Designing a minibinder for UPF0291 protein SG0102_14730

How does a small protein grip a surface that mixes oily side chains with charged ones, and helices with loops? Burying nonpolar groups pays, but stripping water from a charge is costly unless a partner is waiting. This is the problem posed by UPF0291 protein SG0102_14730, from Bacillota.

Target sequence: MANEMEQLIAEINALAHKSKEVGLTDEEKERQQALRAKYIEIFKGNLRSQLENIRVVDPNGNDITPRRKHKKVN

Starting 72-residue binder: QLFKLFIEFYKLSGDSSEEIMKAFSKIFGDALDDFDELYDEKGNKEAYKLVKKNLKKYMKEQKKELKKELKQ

Predicted starting complex, target first:
Amino acid sequence: MANEMEQLIAEINALAHKSKEVGLTDEEKERQQALRAKYIEIFKGNLRSQLENIRVVDPNGNDITPRRKHKKVN
Amino acid sequence: QLFKLFIEFYKLSGDSSEEIMKAFSKIFGDALDDFDELYDEKGNKEAYKLVKKNLKKYMKEQKKELKKELKQ
């Protein structure tokens, strides 16, 4: 699972280095943009997951985590 | 950890510091929207406000660190 992120970064790095030295074809530019978008989506997903697992505890050990919203109100 | 990878990603893509800061701000703005979608003010209004305020403060601190990293 971490391998996907590492492989993505390696591909992005390769395209970035090539771009600075010789430039990219139109196809390679599209690939770079797709990889950037995918990396950002994975980054946001990890950040949301951290927000879903927030625990707030006061100095006395009491859990004061804010109330989660209900999935449905019907 | 993810923050460092984000900075490396944008440095390698050759984007300007200003564009990187805009992307960073958007990502954290979306995180604030996610917090509002996940948590309910009605249950514990003071805790909700405290956590949201601390998240905003954390994001401001991360923006400052990003500016330092971009200058290096």

All structures and effects on binding here are computed predictions, not measurements. Each round edits the incumbent, the best binder so far, and is judged against it.

1. Does F9->L + L38->W + Y39->E weaken binding? Yes, it is predicted to. The binder loses aromatic rings in helix 1 and the loop after helix 2, while gaining a bulky ring in helix 2. Neither design can be placed reliably on the target, so contacts offer no explanation.

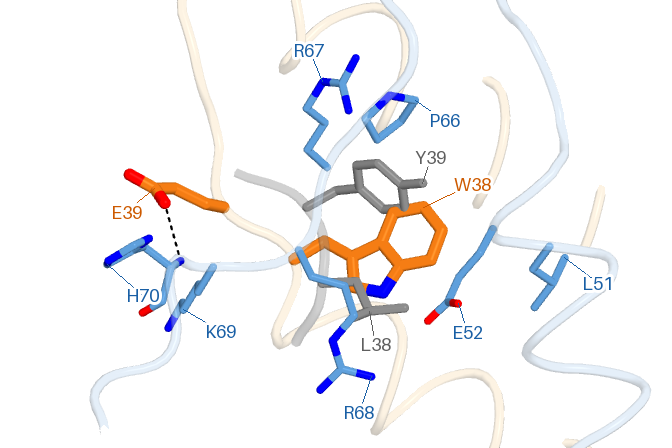
L38->W + Y39->E with target L51, E52 and P66 to H70, showing old side chains in gray, new ones in orange and target residues in blue. These views use one predicted model apiece and draw its polar contacts as dashes; a bond that most other predictions lack is treated as absent in the text.

2. Is L2->M + I27->V + L38->R an upgrade or a downgrade? A predicted downgrade. The binder's N-terminal loop gains a flexible methionine, while helix 2 loses some nonpolar bulk and acquires a positive charge. The binding geometry is uncertain, and so is the cause.

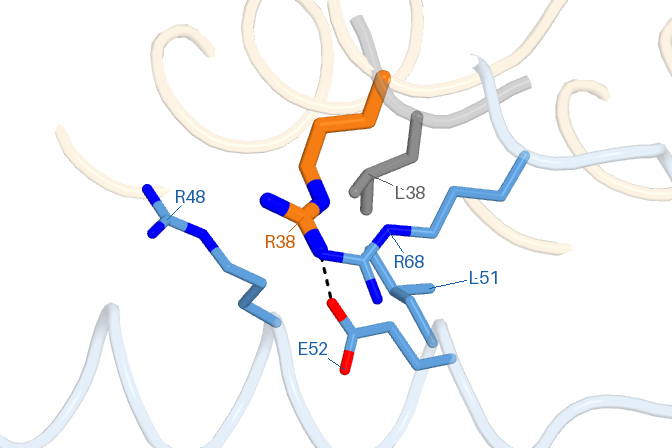
L38->R with target R48, L51, E52 and R68.

3. If we introduce F3->W + E37->I + G43->A, should the binder improve? No, expect a decline. A helix 1 ring grows, a helix 2 acid turns nonpolar and a loop loses glycine's flexibility. Without a dependable complex, no edit can be singled out.

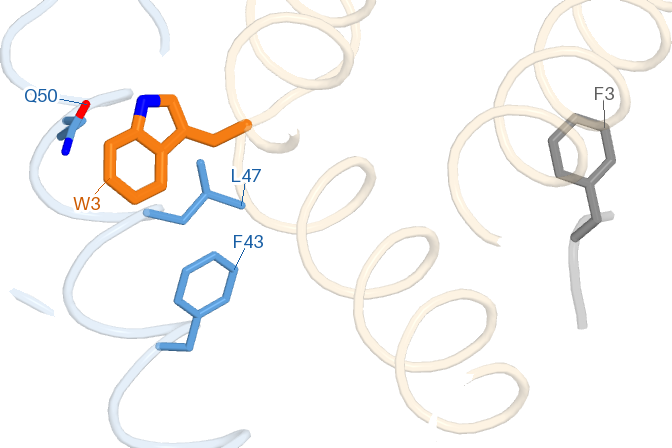
F3->W with target F43, L47 and Q50, the old binder overlaid on the new pose.

4. Is A31->K + E37->S going to bind worse? Yes, worse in the prediction. Both edits make helix 2 more positive, but no trustworthy contacts link that shift to the result.

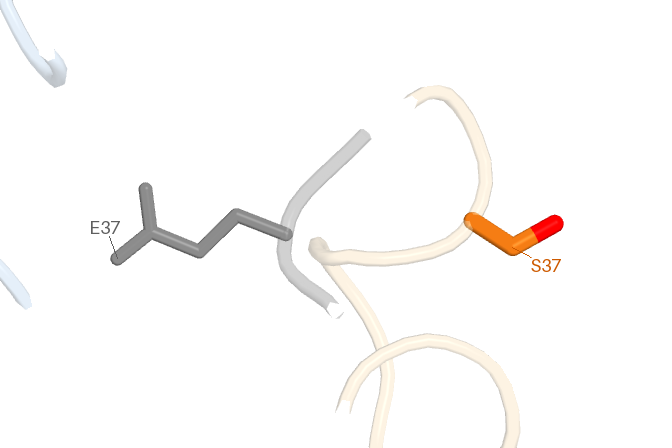
E37->S, the old binder overlaid on the new pose, with no target residue near enough to draw.

5. Does F3->Y + L38->F weaken binding? Yes, modelled binding falls. Helix 1 gains a hydroxyl and helix 2 an aromatic ring, and the binder still has no settled position from which to read a reason.

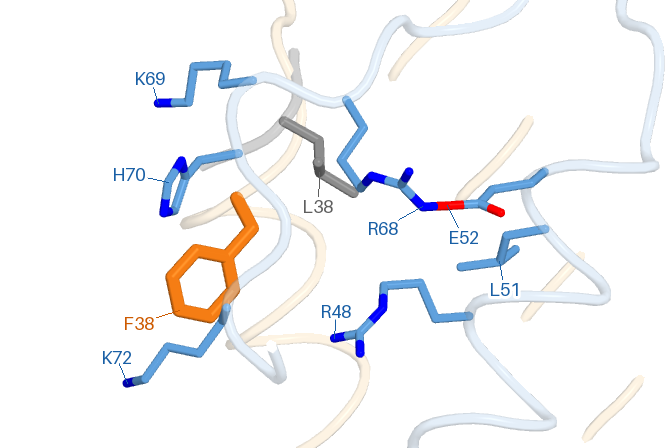
L38->F with target R48, L51, E52 and R68 to H70.

6. Is L2->F + G43->E an upgrade or a downgrade? A computed downgrade. One binder loop receives a ring, and another trades glycine for an acid. What either touches is unresolved.

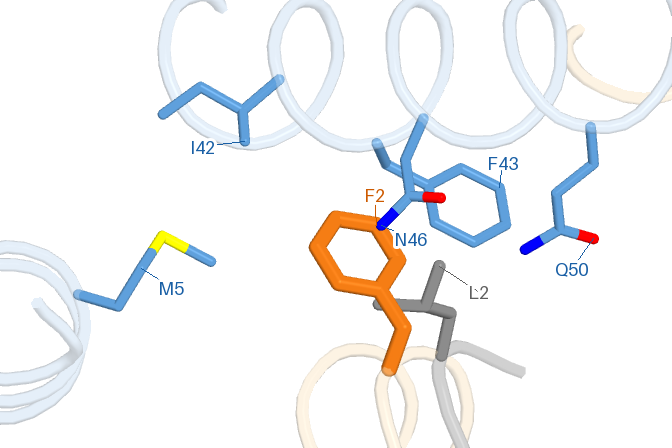
L2->F with target M5, I42, F43, N46 and Q50.

7. Should we expect E37->Y + D40->Q to improve the binder? No, expect it to do worse. Two acids disappear, from helix 2 and the following loop, but the docking is too uncertain to blame the lost charge.

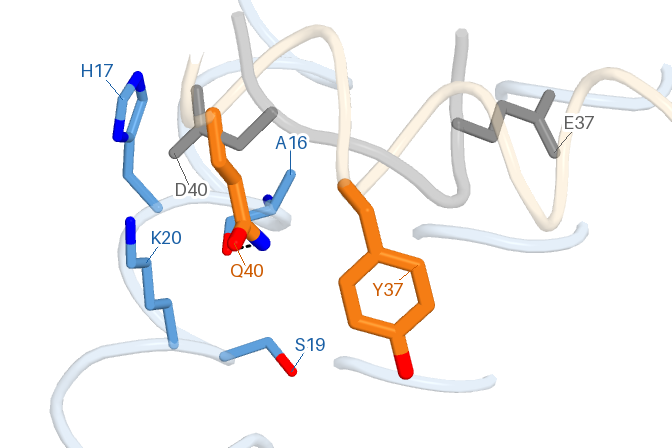
E37->Y + D40->Q with target A16, H17, S19 and K20, the old binder overlaid on the new pose.

8. Will F9->Y + L38->Q bind worse? Yes, that is the prediction. Both of the first two helices become more polar, again with no reliable contacts to interpret. The starting design remains the incumbent.

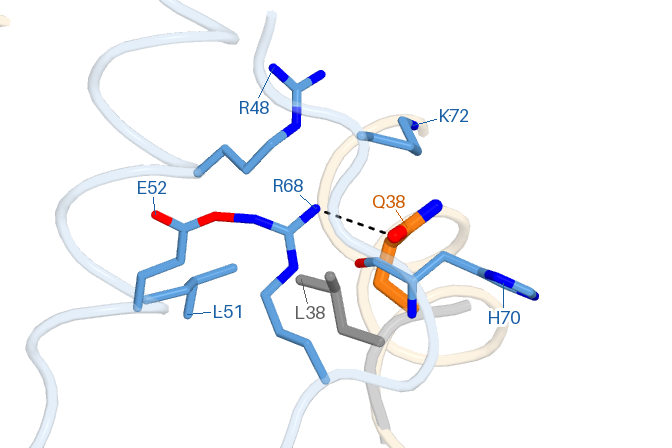
L38->Q with target R48, L51, E52 and R68.

9. Does L12->A + F28->M weaken binding? No, it strengthens predicted binding, and both edits are kept. The binder now docks in a defined way: A12 in helix 1 rests against target N13, and M28 in helix 2 grazes target L47. Smaller or more flexible side chains may let the helices seat, though neither edit is tested alone.

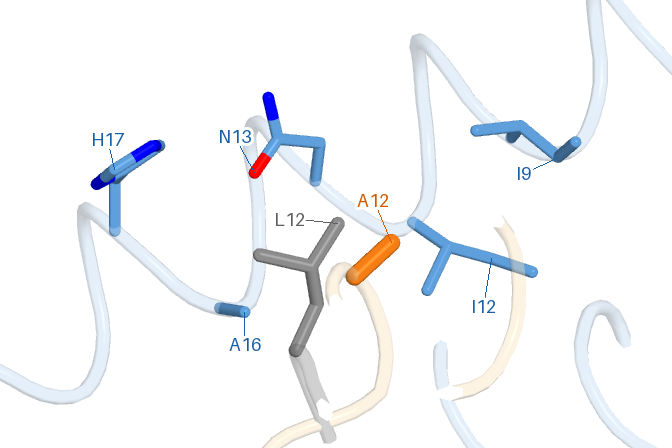
L12->A with target I9, I12, N13, A16 and H17.

10. Is S13->T + L38->I an upgrade or a downgrade? Neither; the prediction is a sideways move, and the incumbent stays. In helix 1, T13 retains a backbone hydrogen bond with target R36 and adds packing there. In helix 2, I38 keeps target R48, E52 and the backbone pairing with K69, but loses target L51 and trades a hydrogen bond to R68 for packing. Gains and losses may cancel.

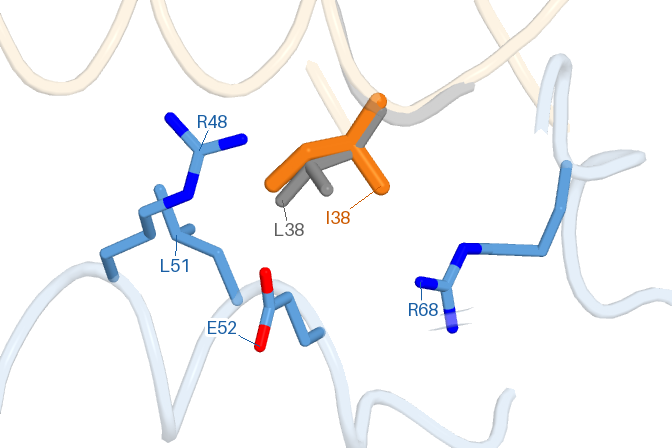
L38->I with target R48, L51, E52 and R68.

11. If we introduce F9->V + Y10->M + L38->I, should the binder improve? Yes, a large improvement is expected, and all three edits carry forward. Beforehand, binder F9 covers target I12, R36, Y39 and I40, while its helix 1 neighbour Y10 has no steady partner. Afterwards, V9 meets target I9, I12 and Y39, and M10 takes up target R36, Y39 and I40.

Elsewhere, binder F6 gains target Y39, and binder S13 and D15 gain packing on target R36. Binder L2 leaves target N46 and L47, and binder L5 leaves target M5. Since I38 behaves as in round 10, a better fit of helix 1 is the likelier cause, though no edit is isolated.

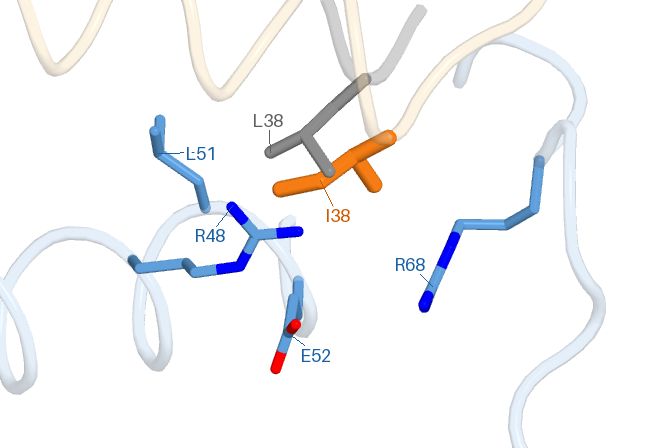
L38->I beside target R48, L51, E52 and R68.

12. Is L2->P + A47->I going to bind worse? No, it is predicted to bind better and becomes the incumbent. Proline gives up L2's contact with target F43, while position 47 in helix 3 lies against target I64 both before and after. Isoleucine may cover that nonpolar partner more fully, but proline could also contribute.

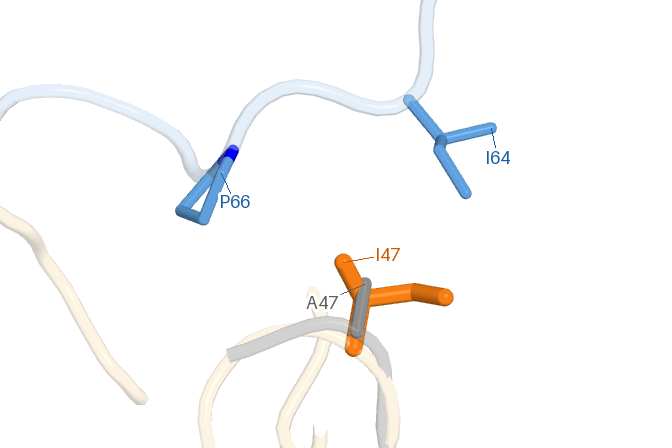
A47->I with target I64 and P66.

13. Does M10->K + E37->N + Y39->R weaken binding? Yes, predicted binding drops sharply. In the incumbent, M10 packs against a target helix and E37 forms a salt bridge with target R48. Binder Y39 nestles among target L51, I54, P66 and R68, hydrogen-bonding to the L51 backbone. The variant no longer docks reliably, plausibly because it removes an acid and puts positive charges into packed sites near target arginines.

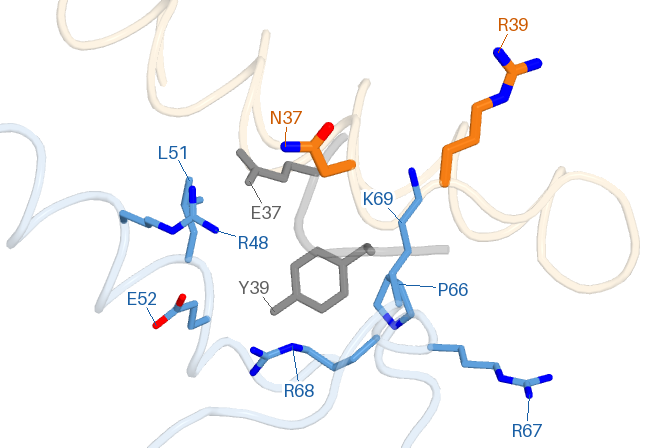
E37->N + Y39->R with target R48, L51, E52 and P66 to K69, the variant overlaid on the earlier pose.

14. Is A23->K + E37->D an upgrade or a downgrade? A large predicted downgrade. In helix 2, A23 only brushes target R36, whereas K23 packs against target I40 and brings a like charge close to that arginine. D37 still bridges to target R48, so repulsion is a reasonable suspect, though the shorter acid may matter too. Packing also shifts: binder F6, I27 and Y39 lose target Y39, I40 and I54 respectively, while binder F3 and I38 gain target F43 and L51.

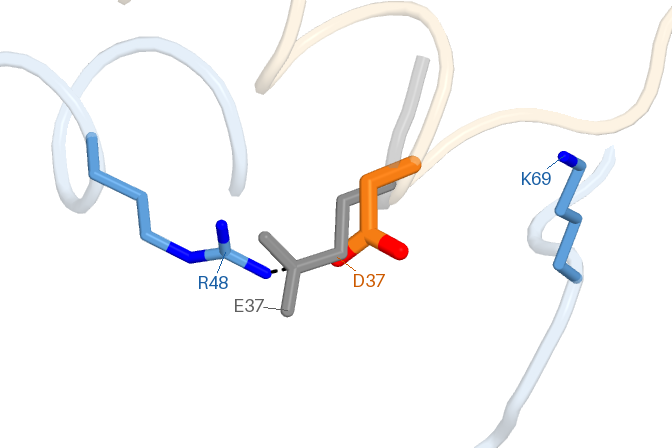
E37->D with target R48 and K69.

15. Should F6->Y + D40->E improve the binder? No, expect no meaningful change, so neither edit is kept. In helix 1, Y6 holds target F43 but loses target Y39. In the loop, E40 stops packing against target R67 yet preserves their backbone hydrogen bond and its contact with target K69. A bond between backbones needs no particular side chain, which may explain the tolerance.

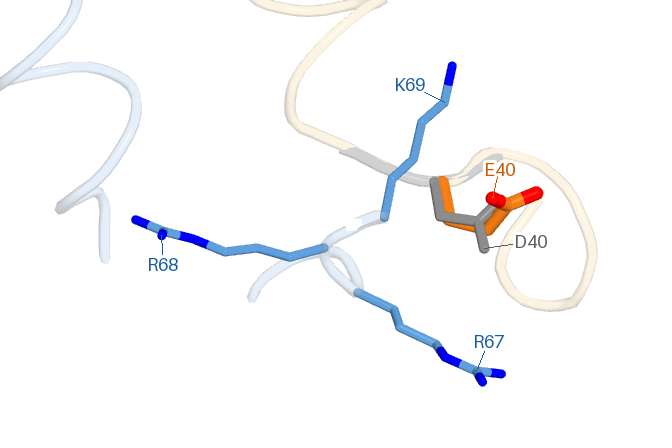
D40->E with target R67, R68 and K69.

16. Will D30->L + E37->R bind worse? Yes, far worse in the model. These helix 2 acids form salt bridges with target K44 and R48 respectively, and the variant has no dependable placement. Leucine cannot pair with a charge and arginine would repel one, so lost charge complementarity is the likely cause.

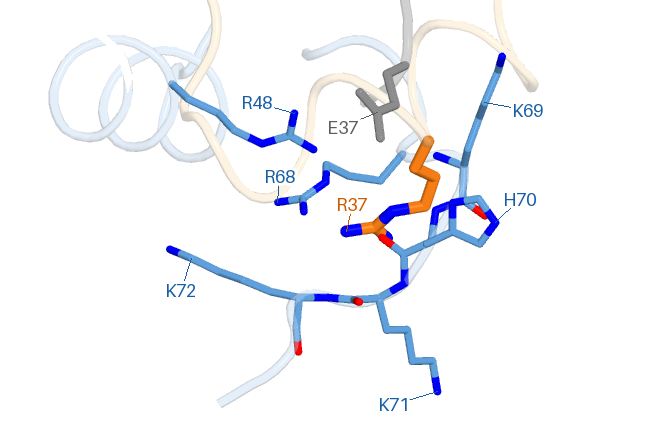
E37->R with target R48 and R68 to K72, the variant overlaid on the earlier pose.

17. Does E37->D + Y39->L weaken binding? Yes, it is predicted to weaken it greatly. This time D37 loses the bridge to target R48 and merely skims target K69. L39 forfeits tyrosine's hydrogen bond and packing, making only glancing contact with target P66 to K69. Since D37 keeps its bridge in round 14, removing the ring may unsettle the whole segment.

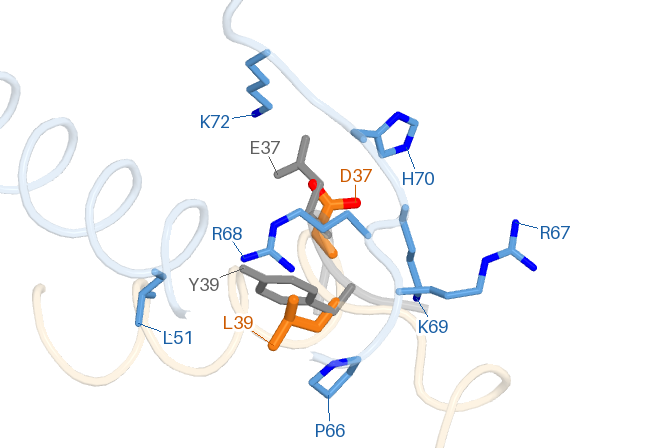
E37->D + Y39->L with target L51 and P66 to H70.

18. Is S13->T + Y39->F an upgrade or a downgrade? Neither; predicted binding is about equal, and the incumbent stands. T13 touches target I12 as well as R36. F39 loses the hydrogen bond and target I54 but still packs against target L51, P66 and R68, while binder I38 exchanges target R68 for L51. The ring appears to matter more than its hydroxyl, unless T13 masks a loss.

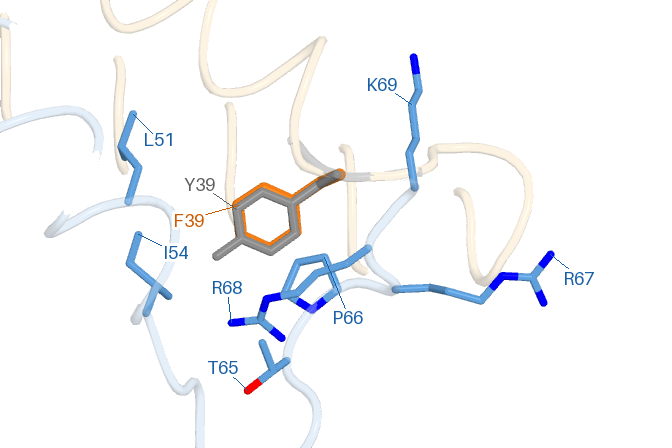
Y39->F with target L51, I54 and T65 to K69.

The best design overall comes from round 12 and carries L2->P + F9->V + Y10->M + L12->A + F28->M + L38->I + A47->I. It is predicted to bind far better than the start, through a confidently modelled interface.

Final sequence: QPFKLFIEVMKASGDSSEEIMKAFSKIMGDALDDFDEIYDEKGNKEIYKLVKKNLKKYMKEQKKELKKELKQ

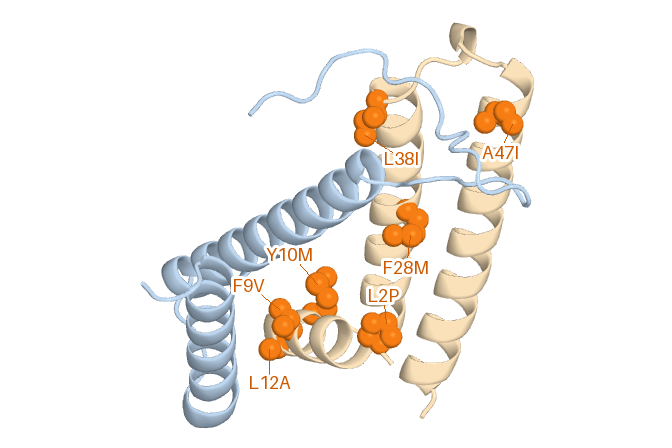
The whole final complex, with the target pale blue, the binder pale orange and side chains that differ from the start as orange spheres.

What does this target want? Along binder helix 1, the predictions favor nonpolar L5, F6, V9 and M10 against the patch formed by target I9, Y39, I40 and F43. Small side chains at binder 9 and 12 and methionines at 10 and 28 belong to the favored combinations. Binder I27 and A31 extend the packing to target L47, while I47, V51 and L55 in helix 3 cover target I64, V56, P66 and L51.

The predictions also favor acids facing the target's positive charges: binder D15 opposite target R36, binder D30 opposite target K44, and binder D34 and E37 opposite target R48. Binder positions 38 and 40 pair their backbones with target K69 and R67, accepting leucine or isoleucine at 38 and either acid at 40. Between them, position 39 appears to need an aromatic ring.

The changes to avoid, each judged only in combination, are adding positive charge near the target's arginines, replacing binder D30 or E37, and removing the ring at binder position 39.